# Side-chain replacements in a minibinder against a Deinococcus protein

The target was a copper amine oxidase-like N-terminal domain-containing protein from Deinococcus.

Target sequence: MSMKRIFPLLAALFLASAQAQNTTPATFTLDGRTLGQTTVYVSGGQLMLPLTAFAQMGWKPLLDTDNGLIDLAGCLRVSTVRPNMWLIGGLSHIGVSSASALAPLPVNAQFRGGRWYLPAWAVAGQLLYTVTFDKANARVDVKKPADPAKITPTVEACLLRL

Starting minibinder, 87 residues: MLTEKEKERAKDLIHQLFIYYYILRKYKLSKEIKKKLEKEFKELLKELIKYMKKGYDYEELKKEVMKEAPKGQKEFFEELFEYVEKQ

In silico complex, binder last:
Amino acid sequence: MSMKRIFPLLAALFLASAQAQNTTPATFTLDGRTLGQTTVYVSGGQLMLPLTAFAQMGWKPLLDTDNGLIDLAGCLRVSTVRPNMWLIGGLSHIGVSSASALAPLPVNAQFRGGRWYLPAWAVAGQLLYTVTFDKANARVDVKKPADPAKITPTVEACLLRL
Amino acid sequence: MLTEKEKERAKDLIHQLFIYYYILRKYKLSKEIKKKLEKEFKELLKELIKYMKKGYDYEELKKEVMKEAPKGQKEFFEELFEYVEKQ
């Protein structure tokens, strides 16, 4: 017997937590092309990138404050409350073509200086992007997926939205 | 009484249940995917109930979950806790 009762959604005050850590300006590139400057920091061994960096690489971020969620590219959801994200591929009139799998974040999304930051290696990795951080030269380099054999239908459907 | 590991798993389950609830309400899903997600929701809920019955001293856990809950999650959590407590 399935549970048919779905809890109604109501308005409430949203709270976001921020951690006090220094940020560093860095040059931000995609496949060797300079996209501009970003700000970064390291937390829990993770490179933290702001939502604006994800926007610069075409992952249009949308903040759903009421539900504690960040949408990236219309297909990747990141929780602002617990270290979880999920990928919903192939959204169409006939339904989602593949199951969303919850994936852990190694570090929570963090709110700092009026901006949300995400652990870039884990988040970009969901769409098979690679992120490297050259601390000595203050540069973040991002590359699109290189191996087409690893692109699943769920990832492909999401990449086509970019 | 729950161990710290079990408390963390229970918190993860509570938030995962919200994520499934959110997806099921927000998106137009095929019948096949909807049925799959509802089944996964039910399985997660059964696991949560086991933890809550094992370590009935969960008022502190509820307080922690509600402390930083976004407004869209609070009503769901309250209804979830009421359901679990009656199991």
């Amino acid at each position: 017997m399935s549970m048919k009762r779905i809890f109604p959604l109501l308005a409430a005050l949203f709270l976001a937590s921020a951690q006090a850590q220094n940020t560093t300006p860095a040059t931000f590139t995609l496949d060797g092309r300079t996209l501009g400057q970003t700000t970064v920091y390291v937390s829990g061994g993770q490179l933290m990138l702001p939502l604006t960096a994800f926007a610069q690489m075409g992952w249009k971020p949308l903040l759903d404050t009421d539900n504690g969620l960040i949408d990236l590219a219309g297909c990747l959801r990141v929780s602002t409350v617990r270290p979880n994200m999920w990928l919903i591929g192939g959204l169409s009139h006939i339904g989602v073509s593949s199951a969303s799998a919850l994936a852990p974040l190694p570090v929570n999304a963090q709110f700092r200086g009026g901006r949300w930051y995400l652990p870039a290696w884990a988040v970009a990795g969901q769409l098979l992007y690679t992120v490297t951080f050259d601390k000595a030269n203050a540069r973040v380099d991002v590359k699109k997926p290189a191996d087409p054999a690893k692109i699943t239908p769920t990832v492909e459907a999401c990449l086509l939205r970019l | 009484m729950l161990t710290e590991k079990e408390k963390e798993r229970a918190k993860d389950l509570i938030h995962q249940l919200f994520i499934y609830y959110y997806i099921l309400r927000k998106y137009k899903l095929s019948k096949e995917i909807k049925k799959k997600l509802e089944k996964e929701f039910k399985e997660l809920l059964k696991e949560l109930i086991k933890y809550m019955k094992k370590g009935y001293d969960y008022e502190e856990l509820k307080k922690e979950v509600m402390k930083e809950a976004p407004k869209g999650q609070k009503e769901f959590f309250e209804e979830l806790f009421e359901y679990v407590e009656k199991q």

None of these binders was made or assayed, so all structures and binding effects are computed predictions.

The site combined hydrophobic strand residues, target L69, W86 and I88, with polar groups such as target D66, N67, R77 and R82. The binder's first helix supplied most of the starting contacts, supported by its loops, helix 2 and the beginning of helix 4.

Each mutant was built from, and compared with, the best design so far, called the incumbent. Target residues are always labelled as such; all others belong to the binder.

## 1. E8→K/I19→L/Y22→Q/K74→M

These replacements were predicted to destabilize the complex severely. In the starting design, helix 1 used E8 for a salt bridge with target R82, I19 to cover target W86, and Y22 to hydrogen-bond with target D64 while lying against target N67 and L69. K74, in helix 4, had no lasting partner. The mutant could not be placed reliably. Charge repulsion at position 8 and loss of the ring at 22 were plausible causes, but neither was isolated.

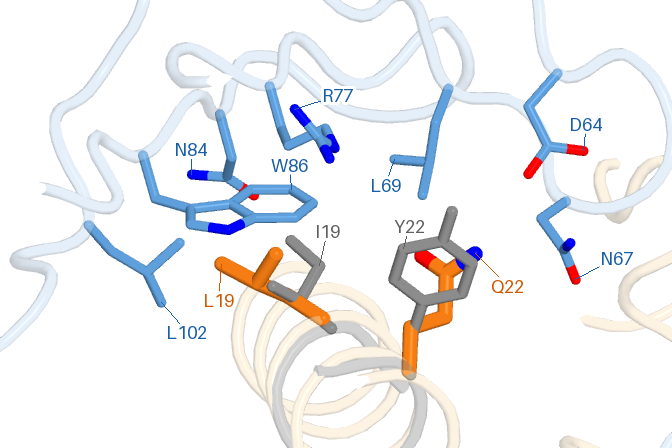
Y22→Q/I19→L laid onto the earlier pose near target D64, N67, L69 and W86, with old side chains gray, new ones orange and target residues blue. These views use one predicted model apiece and draw its polar contacts as dashes; the text follows the consensus of the predictions, so the two can differ.

## 2. F18→W/G72→N

This pair was predicted to strengthen binding, and the mutant became the incumbent. In helix 1, F18 had touched target N67, whereas the larger tryptophan also reached target L69. In helix 4, N72 kept glycine's backbone hydrogen bond to target D66, nestled against target D66 and N67, and hydrogen-bonded to the latter.

The binder also shifted: Q16 gained a hydrogen bond to target N84, I19 reached that same residue, and Y20 met target L102, while Y22 lost its bond to target D64. Fuller coverage around target N67 probably helped, although the credit could not be divided.

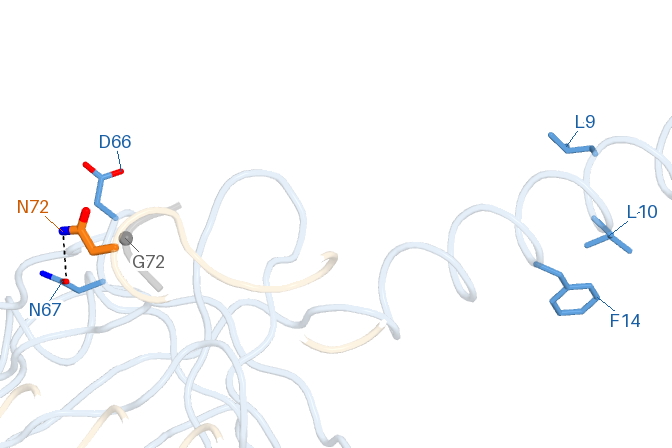
G72→N with target D66 and N67, along with target L9, L10 and F14.

## 3. Y22→K/Y27→E/S30→M/N72→R

The predicted effect was strongly negative. Y22 had rested on target L69 and W86, and loop residue Y27 had hydrogen-bonded to target R77 while covering target I88 and L91. N72 had fitted against target D66 and N67; S30 had no consistent contact. No dependable pose emerged. Putting charges where aromatic rings had shielded hydrophobic surface was a likely cost, even though glutamate could in principle pair with target R77.

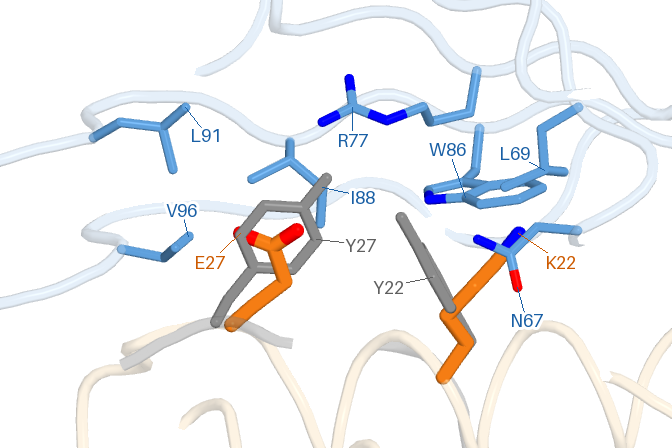
Y22→K/Y27→E overlaid on the earlier pose, with target L69, R77, W86, I88 and L91.

## 4. I19→S

This single replacement was predicted to weaken binding greatly. From helix 1, I19 had pressed against target N84, W86 and L102; with serine, the binder had no convincing placement. Serine is small and polar, so it presumably could not fill the space beside the target's tryptophan and leucine. Because nothing else changed, this was good evidence that position 19 needed hydrophobic bulk.

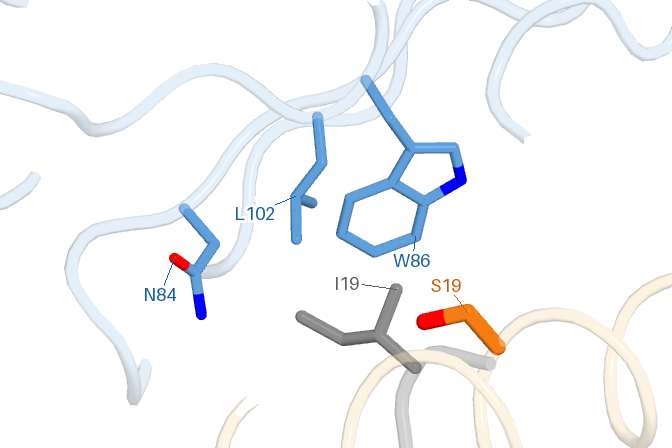
I19→S beside target N84, W86 and L102.

## 5. Y20→P/Y22→A/Y27→D/Q73→K

Together these were predicted to diminish binding sharply. The replaced tyrosines had covered much of the hydrophobic site: Y20 on target L102, Y22 on target L69 and W86, and Y27 on target I88 and L91. Q73, in helix 4, had hydrogen-bonded to the backbone of target N67. The new contacts could not be resolved. Besides the lost rings, proline may have distorted helix 1, since it cannot donate a backbone hydrogen bond.

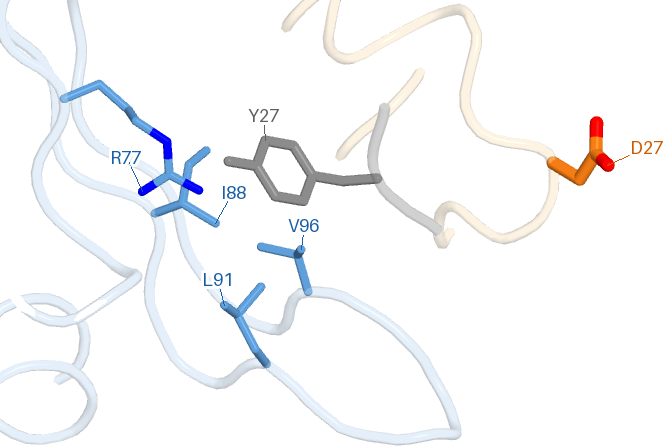
Y27→D superimposed on the earlier pose, among target R77, I88, L91 and V96.

## 6. K11→D

Reversing this charge had a large negative predicted effect. K11, in helix 1, had lain against target R82, so aspartate might have seemed a natural salt-bridge partner, yet the mutant had no trustworthy pose. Lysine's long aliphatic stem may have provided packing that aspartate could not, and aspartate is also a poor helix former, here placed near the acidic E8 and D12. Simple charge matching was a poor guide.

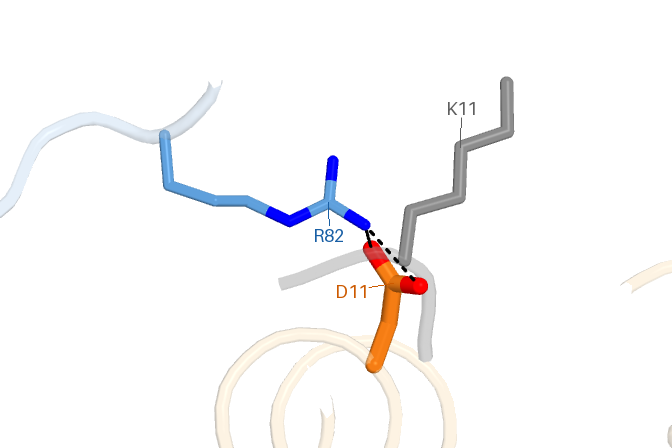
K11→D next to target R82.

## 7. Y83→F

Predicted binding was essentially unchanged, and the incumbent was retained. Position 83, in helix 4, made no persistent contact with the target as either tyrosine or phenylalanine. The hydroxyl group that distinguishes them apparently contributed little to the complex.

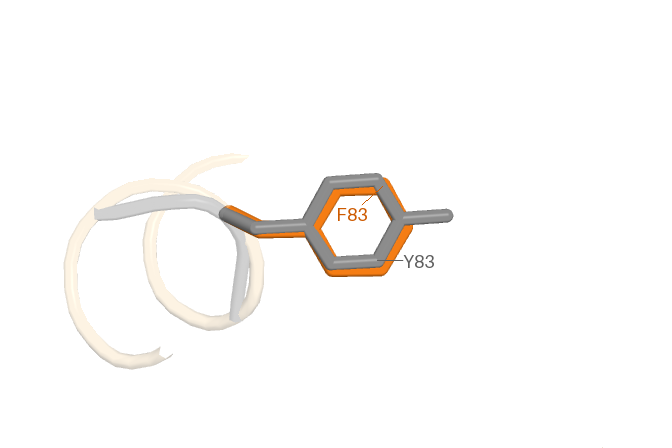
Y83→F, with no target residue near enough to be drawn.

## 8. Q16→N/L61→I

These two conservative replacements were predicted to destabilize the complex greatly. Q16, in helix 1, had hydrogen-bonded to target N84 and leaned on target L102, while L61, in helix 3, had no regular target partner. The mutant's position on the target was uncertain. Asparagine keeps the amide but is one methylene shorter, so it may have fallen short of target N84. The β-branched isoleucine could also have disturbed the binder's own fold.

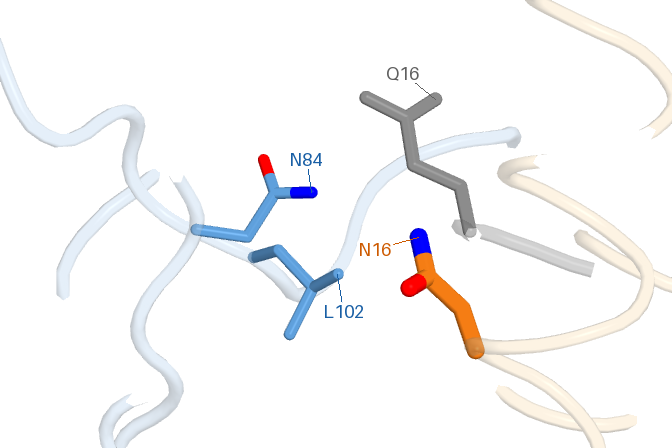
Q16→N with target N84 and L102.

## 9. I19→S/Y83→F

The combination was predicted to weaken binding drastically. It removed the isoleucine that had met target N84, W86 and L102, and again left no reliable pose. Here each replacement had already been examined alone: Y83→F was neutral and I19→S very damaging. Serine was therefore the likely cause, and the change outside the interface offered no rescue.

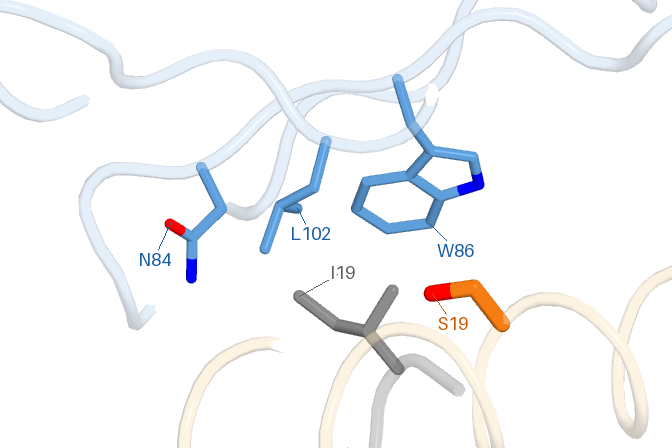
I19→S facing target N84, W86 and L102.

## 10. Q16→R/Y20→L/K28→G/L29→G

A strongly negative effect was predicted for this set. Q16 and Y20 had both touched target L102, with Q16 also bonding to target N84. In the loop after helix 1, K28 had met target G95, while L29 had no stable contact. The mutant could not be positioned with confidence. Arginine may have fitted poorly in glutamine's place, and consecutive glycines probably loosened the loop, but these explanations could not be separated.

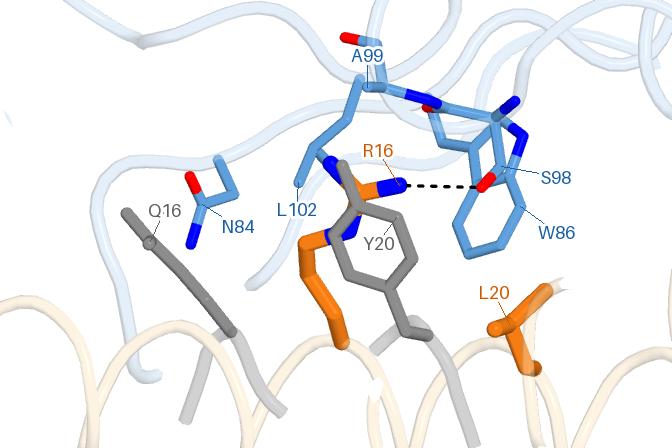
Q16→R/Y20→L near target N84, W86, S98, A99 and L102.

## 11. K11→I/Y20→F/I33→A/Y58→K

This mutant was predicted to diminish binding. Where K11 had rested against target R82, isoleucine only grazed it. Y20's contact with target L102 gave way to a glancing one between F20 and target S98. In helix 2, I33 had sat against target S98, but alanine merely brushed target L91. Position 58, in helix 3, stayed out of contact.

The binder moved, separating H15 from target V81 and breaking Q16's hydrogen bond to target N84. Looser packing in several places seemed the best explanation.

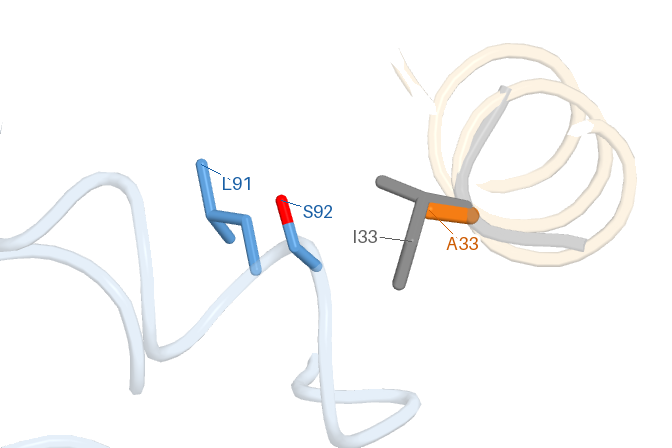
I33→A near target L91 and S92, with the old binder laid onto the new pose.

## 12. I19→L/Y21→D/I33→L/L37→F

These replacements were predicted to stabilize the complex, and all four passed into the new incumbent. In helix 2, L33 lay along target V96, S97, S98 and A99, where isoleucine had reached only target S98. L37 had lacked a steady partner, but phenylalanine extended to target W86, I88 and A99, a hydrophobic patch well suited to an aromatic ring.

In helix 1, L19 retained target W86 but gave up target N84 and L102, and Y20 also left target L102. Position 21 engaged the target in neither form. The broader helix 2 contact plausibly outweighed these losses, though no single replacement could be credited. Leucine was evidently tolerated at 19, making it a less likely culprit in mutant 1.

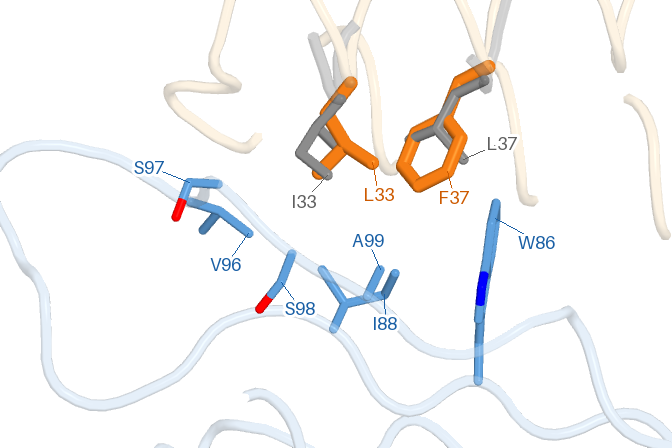
I33→L/L37→F with target W86, I88 and V96 through A99.

## 13. L33→F

The larger side chain was predicted to weaken binding. Phenylalanine kept leucine's contacts with target V96 and S97 and added target G95, but lost target S98 and A99. Although Y20 regained target L102, the backbone hydrogen bonds from K28 and S30 to target V96 disappeared, and F37 parted from target W86. The ring probably crowded the target loop, disrupting interactions beyond its own position.

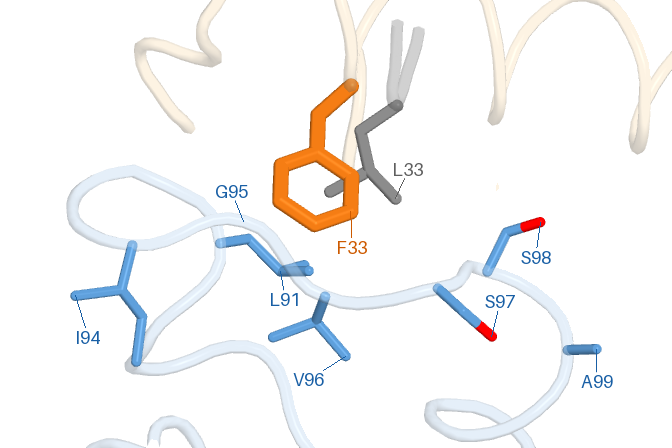
L33→F alongside target L91 and I94 through A99.

## 14. P70→I/Q73→N

This pair was predicted to diminish binding substantially. P70, in the loop before helix 4, had touched target N67, G68 and V81; isoleucine kept only target N67. The shorter N73 lost glutamine's hydrogen bond to that residue's backbone. K71 exchanged its backbone hydrogen bond with target D66 for a salt bridge, and W18 withdrew from target L69.

New contacts of Y20 with target L102 and Y22 with target N67 did not compensate. A bulky, branched residue may have reshaped the turn, but N73 could have shared the blame.

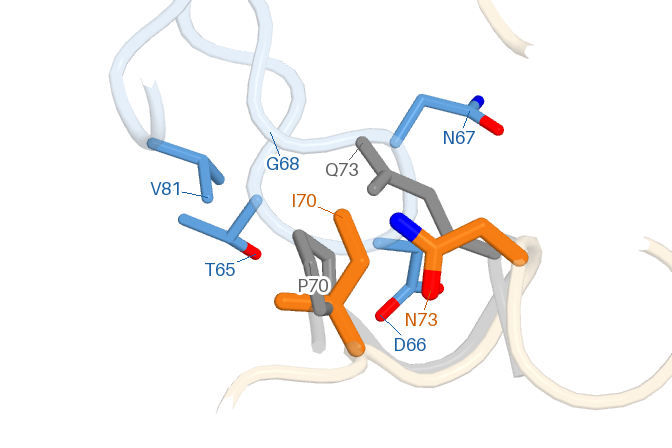
P70→I/Q73→N near target T65 through G68 and target V81.

## 15. Q16→F/W18→E

For these helix 1 replacements, the predicted effect was severely negative. Phenylalanine could not reproduce Q16's hydrogen bond to target N84, and glutamate lacked the broad ring that W18 had laid over target N67 and L69. No credible pose was obtained. Either mismatch might have sufficed: a nonpolar group facing a polar partner, or a charge facing a leucine.

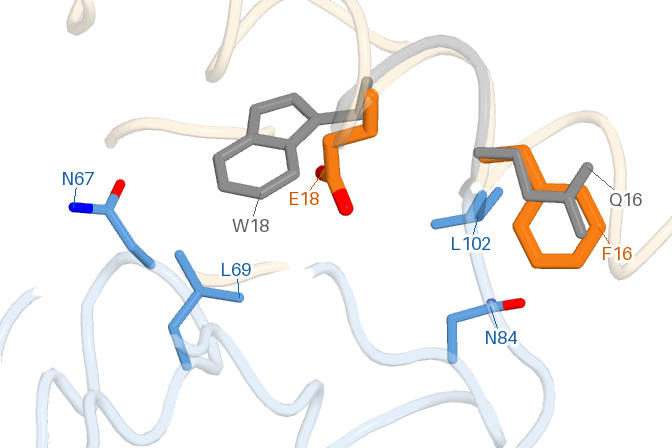
Q16→F/W18→E placed on the earlier pose, with target N67, L69, N84 and L102.

## 16. P70→A

Alanine was predicted to boost binding, and this mutant became the incumbent. A70 kept proline's contact with target N67 but lost target G68 and V81, and Q73 no longer bonded to the backbone of target N67. The contacts did not explain the gain; perhaps the loop settled more comfortably without proline's ring. The same losses had occurred in mutant 14, so they alone were unlikely to account for that result.

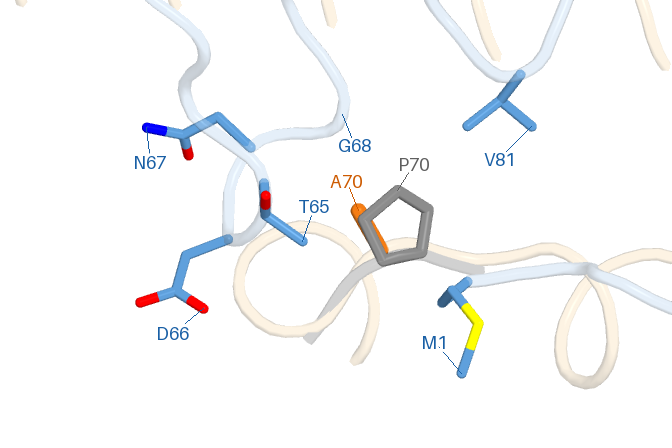
P70→A with target T65, D66, N67, G68 and V81.

## The resulting design and what the target favored

The best design overall was mutant 16: MLTEKEKERAKDLIHQLWLYDYILRKYKLSKELKKKFEKEFKELLKELIKYMKKGYDYEELKKEVMKEAAKNQKEFFEELFEYVEKQ

It carried F18→W/I19→L/L37→F together with I33→L/P70→A/G72→N, and this full set was predicted to strengthen binding greatly relative to the start, with a confidently modelled interface.

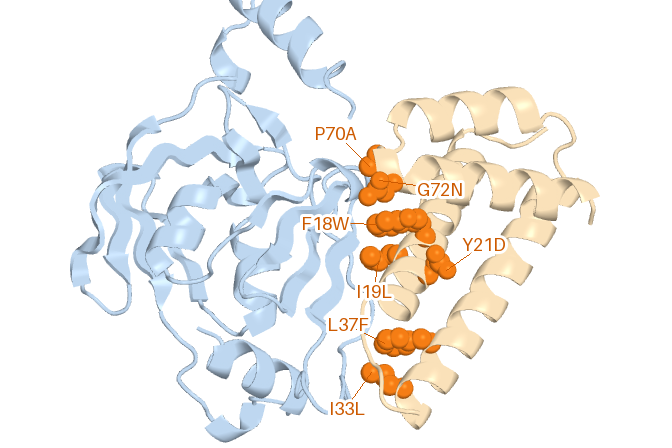
The whole final complex, with the target pale blue, the binder pale orange and side chains that differ from the start as orange spheres.

The predictions favored a hydrophobic center over target W86 and I88, supplied by L19, Y20, I23 and F37. Position 19 gave the clearest evidence, accepting isoleucine or leucine but not serine. Aromatic residues flanked this center, with W18 and Y22 on target L69 and Y27 bonded to target R77, although these were only ever changed alongside other positions.

Around the center, the favored design placed acidic E8, D12 and E68 and the long K11 against target R82, H15 on target V81, and glutamine at 16 within reach of target N84. Leucine at 33 suited the target loop and left room for backbone bonds from K28 and S30 to target V96. Near target D66 and N67, the predictions preferred a small alanine at 70 alongside a hydrogen-bonding asparagine at 72.

They disfavored aspartate at 11, serine at 19 and phenylalanine at 33 individually. Combined replacements also suggested avoiding charges in place of the interface aromatics, substitutes for Q16, glycines at 28 and 29, and branched bulk at 70.